Editing a minibinder against a ParE-like toxin domain

The target is a bacterial ParE-like toxin domain-containing protein.

Target sequence: MKSETTEKFRLLFAAAPKDCQIRIRGAYRLWKKNPLHPSLRFKKVHPCLPIYSARVDLDWRAVGILEESTLIWFWVGPHQQYEALLKLLLNR

Starting binder sequence: GAKELFKQLTKSQLTRMLIAITRVAFEALEIINGLTDEQRLQEIQDSIDKILPDKPEVAEGLKKLAREYFEEMGAFKGLEKLLDAVEEVLIAQ

Predicted complex (target, then binder):
């Protein structure tokens, strides 16, 4: 599975605390090696659209959308914002 | 309406449009950056131009509709209406 990051994802990454940045990079490397690794909890989170989430650490999540064979990562942040993002995407 | 214009986009352009609308709508919902409705409109219109350099007539139509929706119902509700439209077209593919 190929991957990309959006400019907005990279801005969110750059704004994250430095220890979170390390864990995001680690989660990204692990995802590239084995997206089915249990610690990632990589899963589809939308019933119709190919939108996926991965666990970075206890509190942080990343969200992407699959286009063909490329996962486009467009959001990363803390769990409370992740829940709000899911509500926006699912509540229609 | 917006669905008719979105139907003229490629799947890649639709995906990028979904991402852009979702992000601006999420920022409006969470009041993350304190932007005015006009500033949020400018942000989405800039994104439309960036995604659709090859389809200027479609881009102009979408920018006009975005302004009309914002004027009618405000930034967040207007963005939700755009989001609904782009989702429906993308799901139908």
């Amino acid at each position: 599975m190929k991957s990309e990051t959006t400019e907005k994802f990279r801005l969110l990454f750059a704004a994250a605390p430095k220890d979170c940045q390390i864990r995001i990079r680690g989660a990204y490397r692990l995802w590239k090696k084995n997206p089915l690794h249990p610690s990632l909890r990589f899963k589809k989170v939308h019933p119709c659209l190919p939108i996926y989430s991965a666990r970075v650490d206890l509190d942080w999540r990343a969200v992407g959308i699959l286009e063909e064979s490329t996962l486009i990562w467009f959001w990363v942040g803390p769990h409370q914002q992740y829940e709000a993002l899911l509500k926006l995407l699912l509540n229609r | 309406g917006a669905k008719e214009l979105f139907k003229q986009l490629t799947k890649s352009q639709l995906t990028r449009m979904l991402i852009a609308i979702t992000r601006v709508a999420f920022e409006a919902l969470e009041i993350i950056n304190g932007l005015t409705d006009e500033q949020r409109l400018q942000e989405i219109q800039d994104s439309i131009d960036k995604i659709l350099p090859d389809k200027p007539e479609v881009a102009e139509g979408l920018k006009k509709l975005a302004r009309e929706y914002f004027e009618e119902m405000g930034a967040f509700k207007g963005l939700e209406k755009l989001l609904d439209a782009v989702e429906e077209v993308l799901i139908a593919q």

Every structure and effect described here is a prediction, with no binding measurements behind it.

The first variant changes the binder's alanine 28 to valine, and it is strongly disfavored by the calculation. Ala28, in helix 2, makes no consistent contact with the target, and with valine the binder has no reliable placement. Target contacts don't explain this, though a branched side chain may fit poorly within the binder's own fold. The starting design remains the baseline.

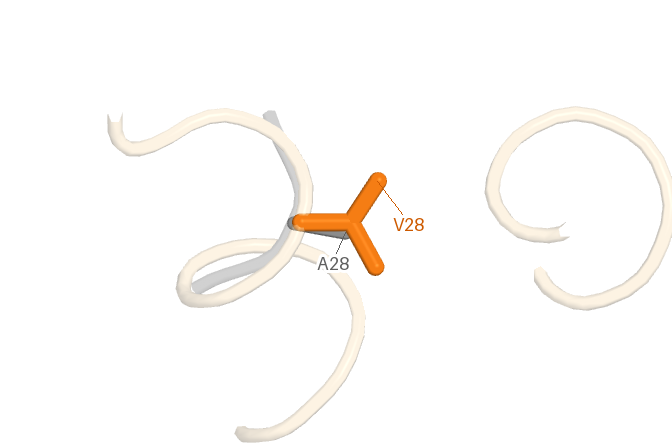
Alanine 28 to valine is overlaid on the baseline pose, with the old side chain gray and the new one orange; target residues, blue in close-ups, are too distant to appear. Only one of the repeated predictions is pictured each time, with dashes for its possible hydrogen bonds; a bond that most other predictions lack is treated as absent in the text.

With aspartate 84 to phenylalanine, in binder helix 5, predicted affinity is much lower. Asp84 lies against the target's Arg92 and forms a salt bridge with it, whereas the ring rests on target Asn91. Elsewhere, binder Leu18 gains contact with target Leu49, but binder Arg16 loses its salt bridge to target Glu4. A bulky, uncharged ring seems to shift the fit across the interface.

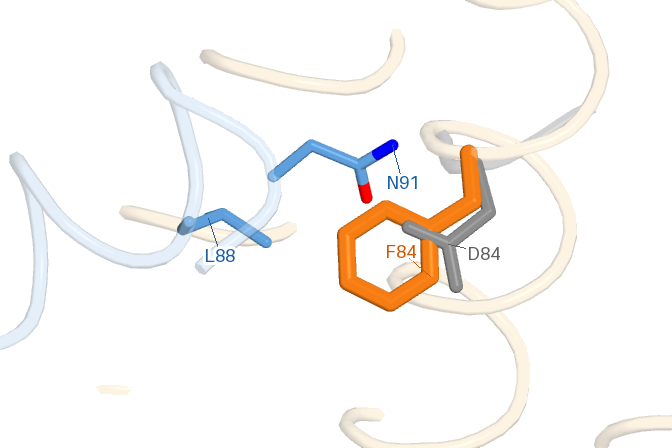
Aspartate 84 to phenylalanine is shown near target Leu88 and Asn91, with the old binder overlaid on the new pose.

Lysine 11 to leucine and glutamate 87 to asparagine, made together in the binder, are predicted to be very harmful. Lys11 in helix 2 only grazes target Glu67, while Glu87 in helix 5 leans on target Leu49 and pairs with target Arg92. The variant yields no trustworthy complex. Shortening and neutralizing Glu87 is a plausible cause, but the two edits can't be separated.

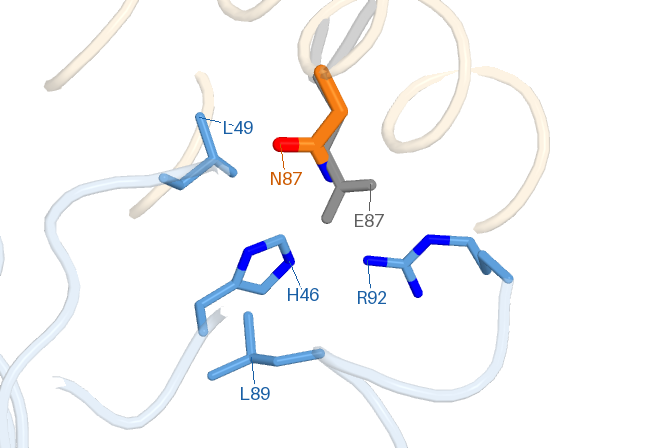
Glutamate 87 to asparagine is overlaid on the baseline pose beside target His46, Leu49, Leu89 and Arg92.

Changing the binder's leucine 83 to alanine is predicted to be highly deleterious. From helix 5, Leu83 nestles against the target's Leu88 and Arg92, and without it the docking becomes uncertain. A methyl group probably can't span that gap, so hydrophobic surface the leucine covered would be left open.

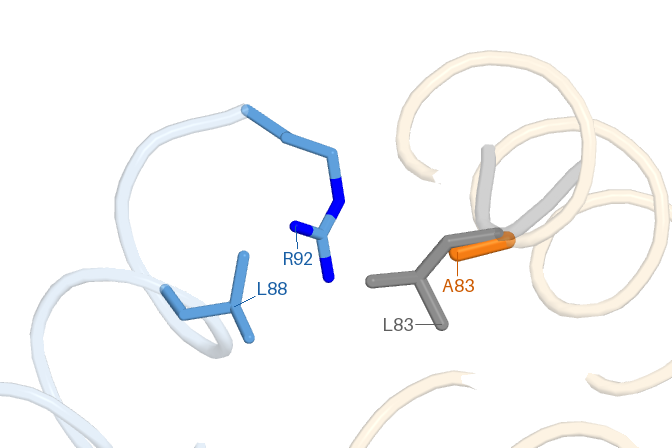
Leucine 83 to alanine is overlaid on the baseline pose next to target Leu88 and Arg92.

The next variant combines arginine 16 to leucine with isoleucine 19 to glutamate in binder helix 2, and the calculation heavily disfavors it. Arg16 pairs with target Glu4 and lies along target Ile72, and Ile19 fits against the target's Thr6, Ile65 and Phe74. No dependable binding mode remains. Burying a carboxylate on such a nonpolar patch is usually costly, although the loss of the arginine could contribute too.

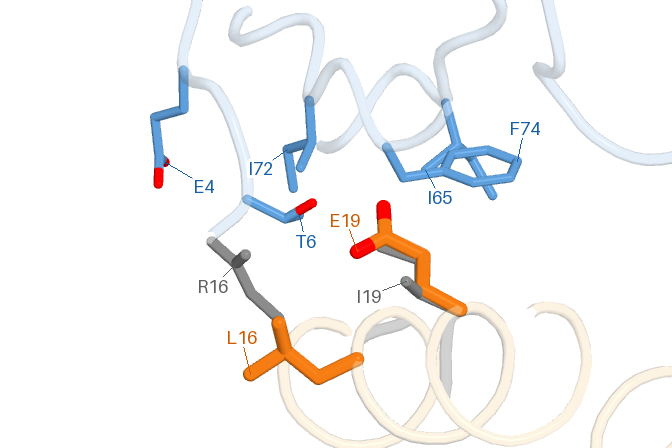
Arginine 16 to leucine and isoleucine 19 to glutamate are overlaid on the baseline pose with target Glu4, Thr6, Ile65, Ile72 and Phe74.

Alanine 25 to leucine, also in binder helix 2, is predicted to be neutral. Both side chains touch target Leu88, but with the larger one present, binder Phe76 and Leu83 lose their contacts with that residue. The new leucine appears to take over surface its neighbors already cover, for no net gain. Ala25 stays.

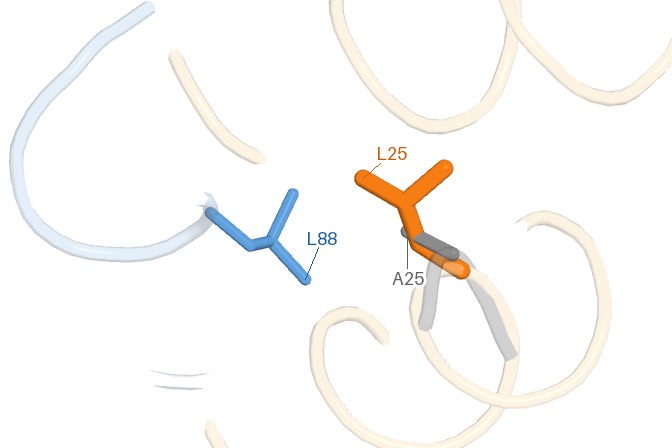
Alanine 25 to leucine is shown against target Leu88.

For the binder edits glutamate 30 to leucine and isoleucine 91 to phenylalanine together, predicted affinity is far lower. Glu30 only skims target Ala84, while Ile91 in helix 5 sits against Cys48 and Leu49 in a target loop. The variant can't be placed with confidence. The ring may be too bulky for that loop, or the exchange of charge for a greasy side chain at binder position 30 may be responsible.

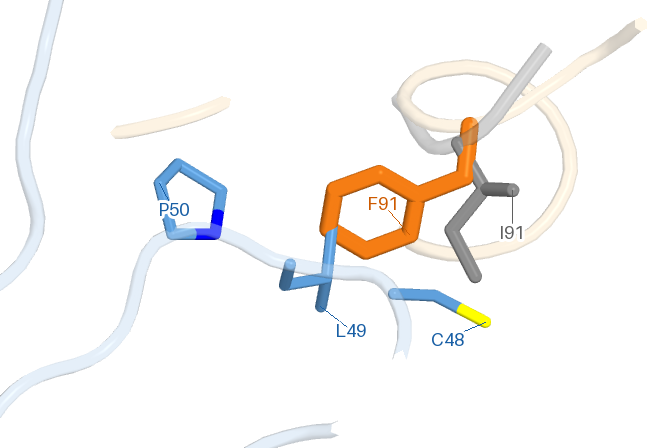
Isoleucine 91 to phenylalanine is overlaid on the baseline pose by target Cys48, Leu49 and Pro50.

Pairing phenylalanine 26 to tyrosine with leucine 83 to asparagine in the binder is predicted to be severely harmful. Phe26 in helix 2 covers Gln81, Ala84 and Leu85 on a target helix, and Leu83 meets target Leu88 and Arg92. Both edits bring polar groups to hydrophobic contacts, and no convincing complex emerges. Since alanine at binder position 83 is enough to cause a large loss, this says little about the tyrosine.

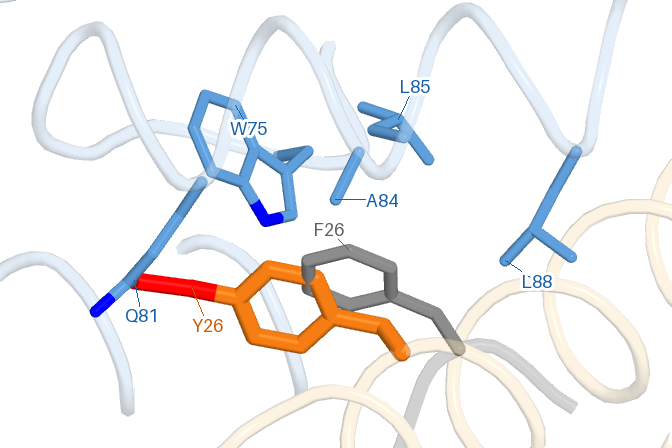
Phenylalanine 26 to tyrosine is shown among target Trp75, Gln81, Ala84, Leu85 and Leu88.

Changing the binder's aspartate 84 to glutamine is strongly disfavored by the calculation. The salt bridge to target Arg92 gives way to a glancing contact. Binder Arg23 also no longer sits close to the like-charged target Lys8, but any relief from that is evidently insufficient. Glutamine, like phenylalanine, is both larger than aspartate and uncharged, so either property could matter.

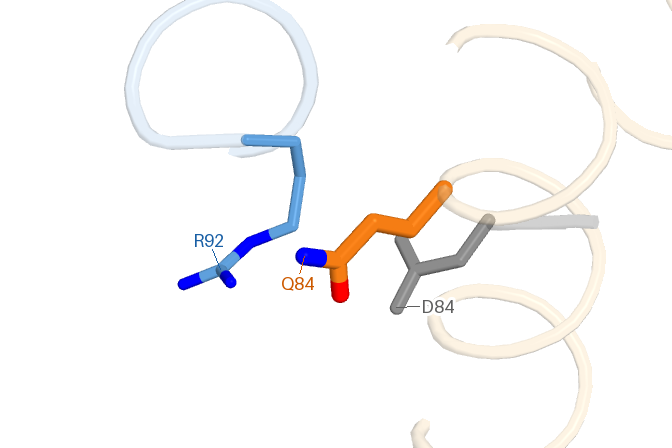
Aspartate 84 to glutamine is shown beside target Arg92.

Isoleucine 31 to glycine plus aspartate 84 to serine in the binder is predicted to be beneficial. Position 31 lies in a binder loop and has no lasting target contact with either residue. Ser84 replaces the salt bridge to target Arg92 with a hydrogen bond, which suggests that a short polar side chain can serve here without a charge. Glycine may help the loop turn, but neither edit can be credited alone. Both go into the new baseline.

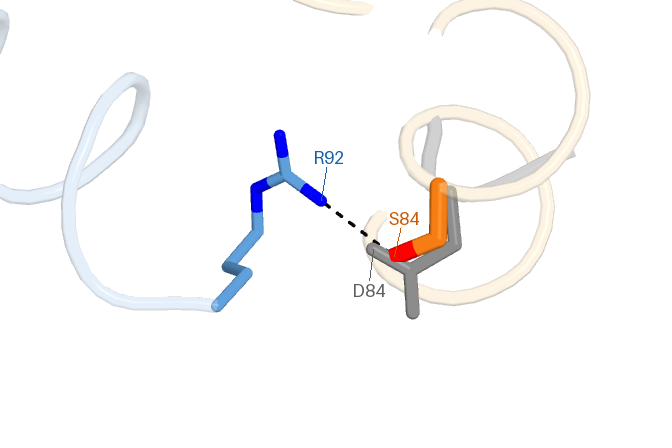
Aspartate 84 to serine is shown beside target Arg92.

Phenylalanine 76 to histidine, in binder helix 5, is predicted to be harmless. Phe76 touches target Leu88, while the smaller, more polar histidine has no regular partner on the target. That contact appears dispensable, perhaps because binder Ala25 and Leu83 can also cover Leu88. With nothing gained, the baseline keeps Phe76.

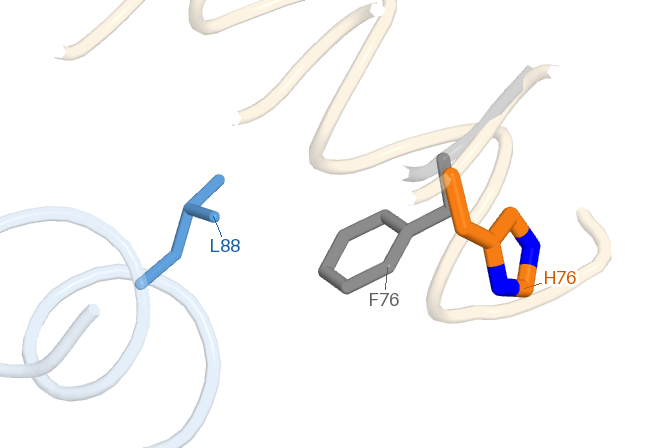
Phenylalanine 76 to histidine is shown near target Leu88.

Predicted affinity is essentially unchanged when the binder's leucine 90 becomes isoleucine. Either residue reaches from helix 5 to target Leu49. They match in size and hydrophobicity, and this loop contact seems indifferent to where the side chain branches. The edit isn't carried forward.

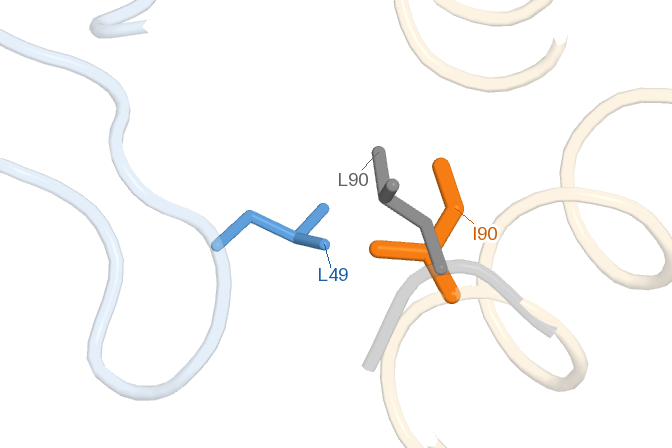
Leucine 90 to isoleucine is shown against target Leu49.

A variant with the binder's glutamate 30 to aspartate and glutamate 80 to glutamine is predicted to be deleterious. The shorter Asp30 loses a marginal contact with target Ala84. In helix 5, Glu80 brushes target Arg92, whereas Gln80 brushes target Leu88. Such faint contacts hardly explain the drop. Less negative charge near the arginine might matter, as might aspartate's weaker preference for helices.

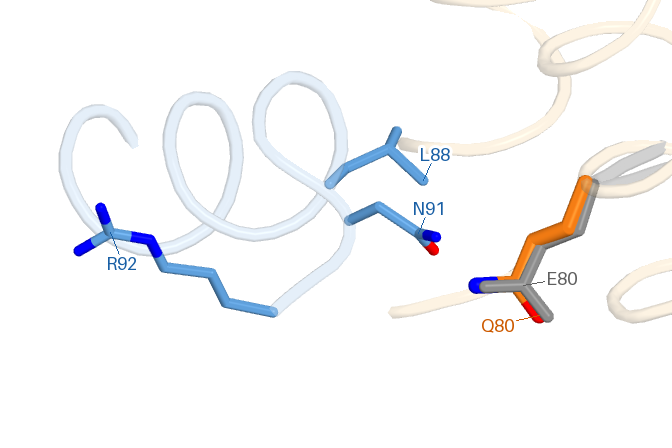
Glutamate 80 to glutamine is shown with target Leu88, Asn91 and Arg92.

Changing the binder's arginine 16 to serine is predicted to be neutral. Serine gives up both the salt bridge to target Glu4 and the contact with target Ile72, and binder Ile19 slips off Ile72 as well. The bridge apparently contributes little, as is common for exposed charge pairs. This points toward Glu19 as the trouble in the earlier paired variant, though that one had leucine at 16. Arg16 is retained.

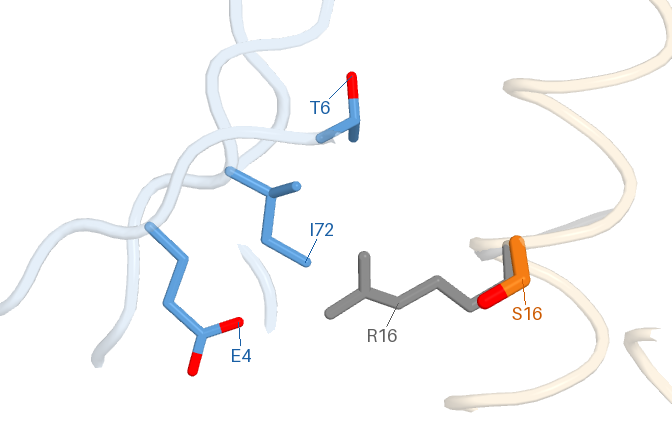
Arginine 16 to serine is shown near target Glu4, Thr6 and Ile72.

With the binder's leucine 83 changed to valine, predicted affinity is sharply lower. Valine keeps neither of the contacts with target Leu88 and Arg92. Farther away, binder Lys50 loses its salt bridge to target Glu7, and binder Arg23 moves away from target Lys8. Hydrophobicity alone seems insufficient: valine, like alanine, is probably too short, and it is also less comfortable in a helix.

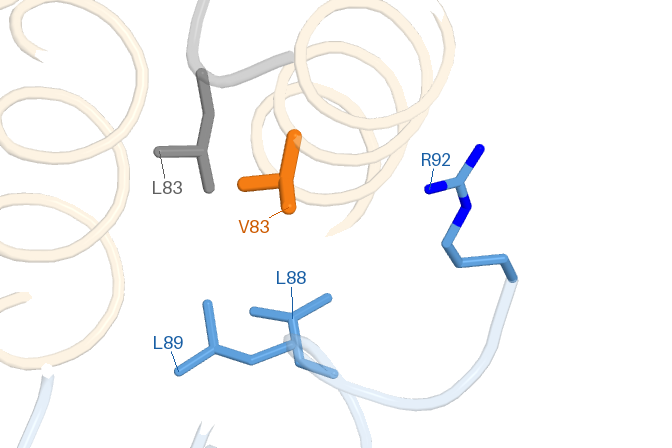
Leucine 83 to valine is shown with target Leu88, Leu89 and Arg92.

Leucine 83 to phenylalanine in the binder is predicted to be harmful. The ring reaches the target, but settles on Leu89 instead of Leu88 and Arg92. The loss is smaller than with valine, which suggests that bulk recovers some hydrophobic contact while leucine's shape still fits best.

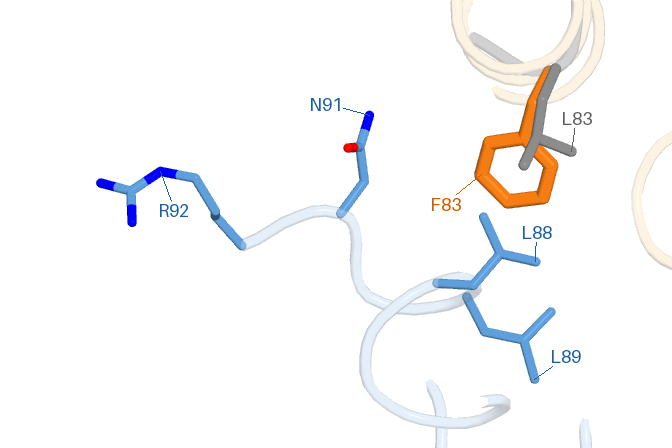
Leucine 83 to phenylalanine is shown with target Leu88, Leu89, Asn91 and Arg92.

Arginine 23 to glutamate, in binder helix 2, is predicted to be helpful. Arg23 lies against target Lys8, putting positive charges side by side. Glu23 keeps that contact, hydrogen bonds to target Thr6 and touches target Phe74, and binder Glu27 now reaches Lys8 too. The likely explanation is that the reversal removes repulsion while adding a good hydrogen bond acceptor. This variant becomes the baseline.

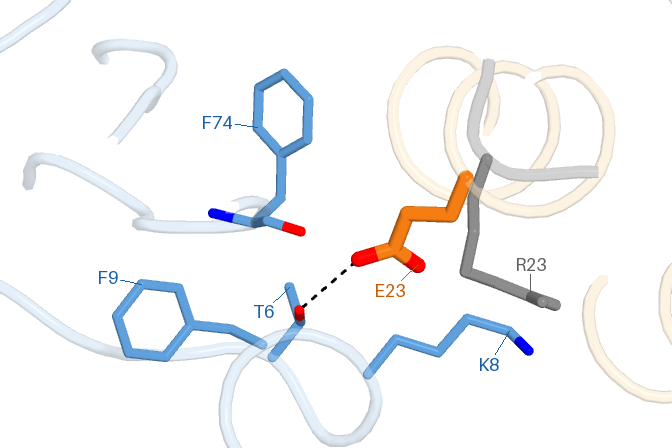
Arginine 23 to glutamate is shown with target Thr6, Lys8, Phe9 and Phe74.

Changing the binder's serine 84 to aspartate is predicted to be neutral. In this baseline serine only just reaches target Arg92, and aspartate restores the salt bridge without a clear benefit. Size therefore seems to matter more than charge here. It also hints that Gly31 supplied the earlier gain, although that edit is never tested alone. Ser84 stays.

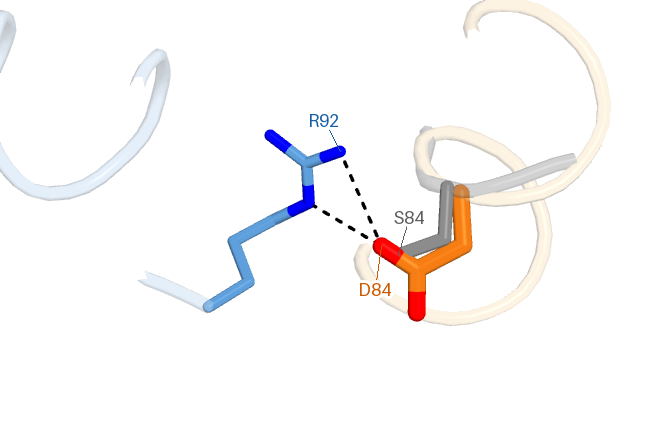
Serine 84 to aspartate is shown beside target Arg92.

The best design overall carries arginine 23 to glutamate, isoleucine 31 to glycine and aspartate 84 to serine. It is strongly favored over the start by the calculation, and its interface is modelled with confidence.

Final binder sequence: GAKELFKQLTKSQLTRMLIAITEVAFEALEGINGLTDEQRLQEIQDSIDKILPDKPEVAEGLKKLAREYFEEMGAFKGLEKLLSAVEEVLIAQ

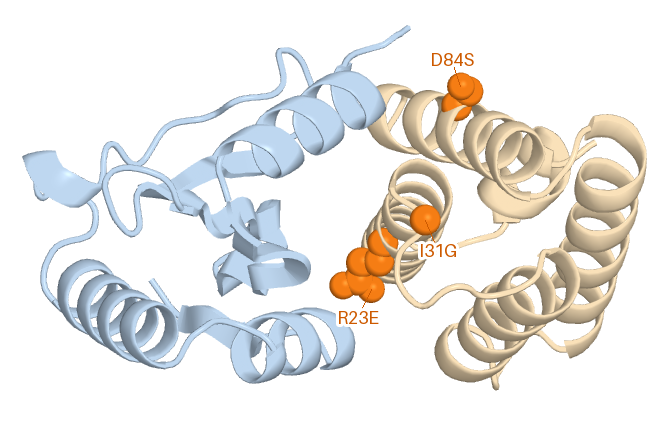
The final complex has the target in pale blue, the binder in pale orange and the side chains that differ from the start as orange spheres.

For this target, the predictions favor hydrophobic contacts from binder helices 2 and 5. The clearest preference is leucine at binder position 83, against target Leu88 and Arg92, where both smaller and aromatic replacements do worse. Binder Ile19 covers target Ile65, Ile72 and Phe74, binder Phe26 covers target Trp75, Gln81, Ala84 and Leu85, and binder Ile91 meets target Cys48 and Leu49. These look worth keeping, as does binder Glu87 between target His46 and Arg92, though each was changed only in a paired variant.

Near target Lys8, the predictions favor acidic side chains, with binder Glu23 alongside the salt bridges from binder Glu27 and Glu43. Binder position 84, facing target Arg92, does best with a short polar residue, serine or aspartate. Away from the target, keep binder Ala28 and Gly31, while binder positions 16, 25, 76 and 90 each tolerate the single edit tried alone there. Avoid arginine at binder position 23, long or bulky residues at 84, valine at 28 and, probably, a buried charge at 19.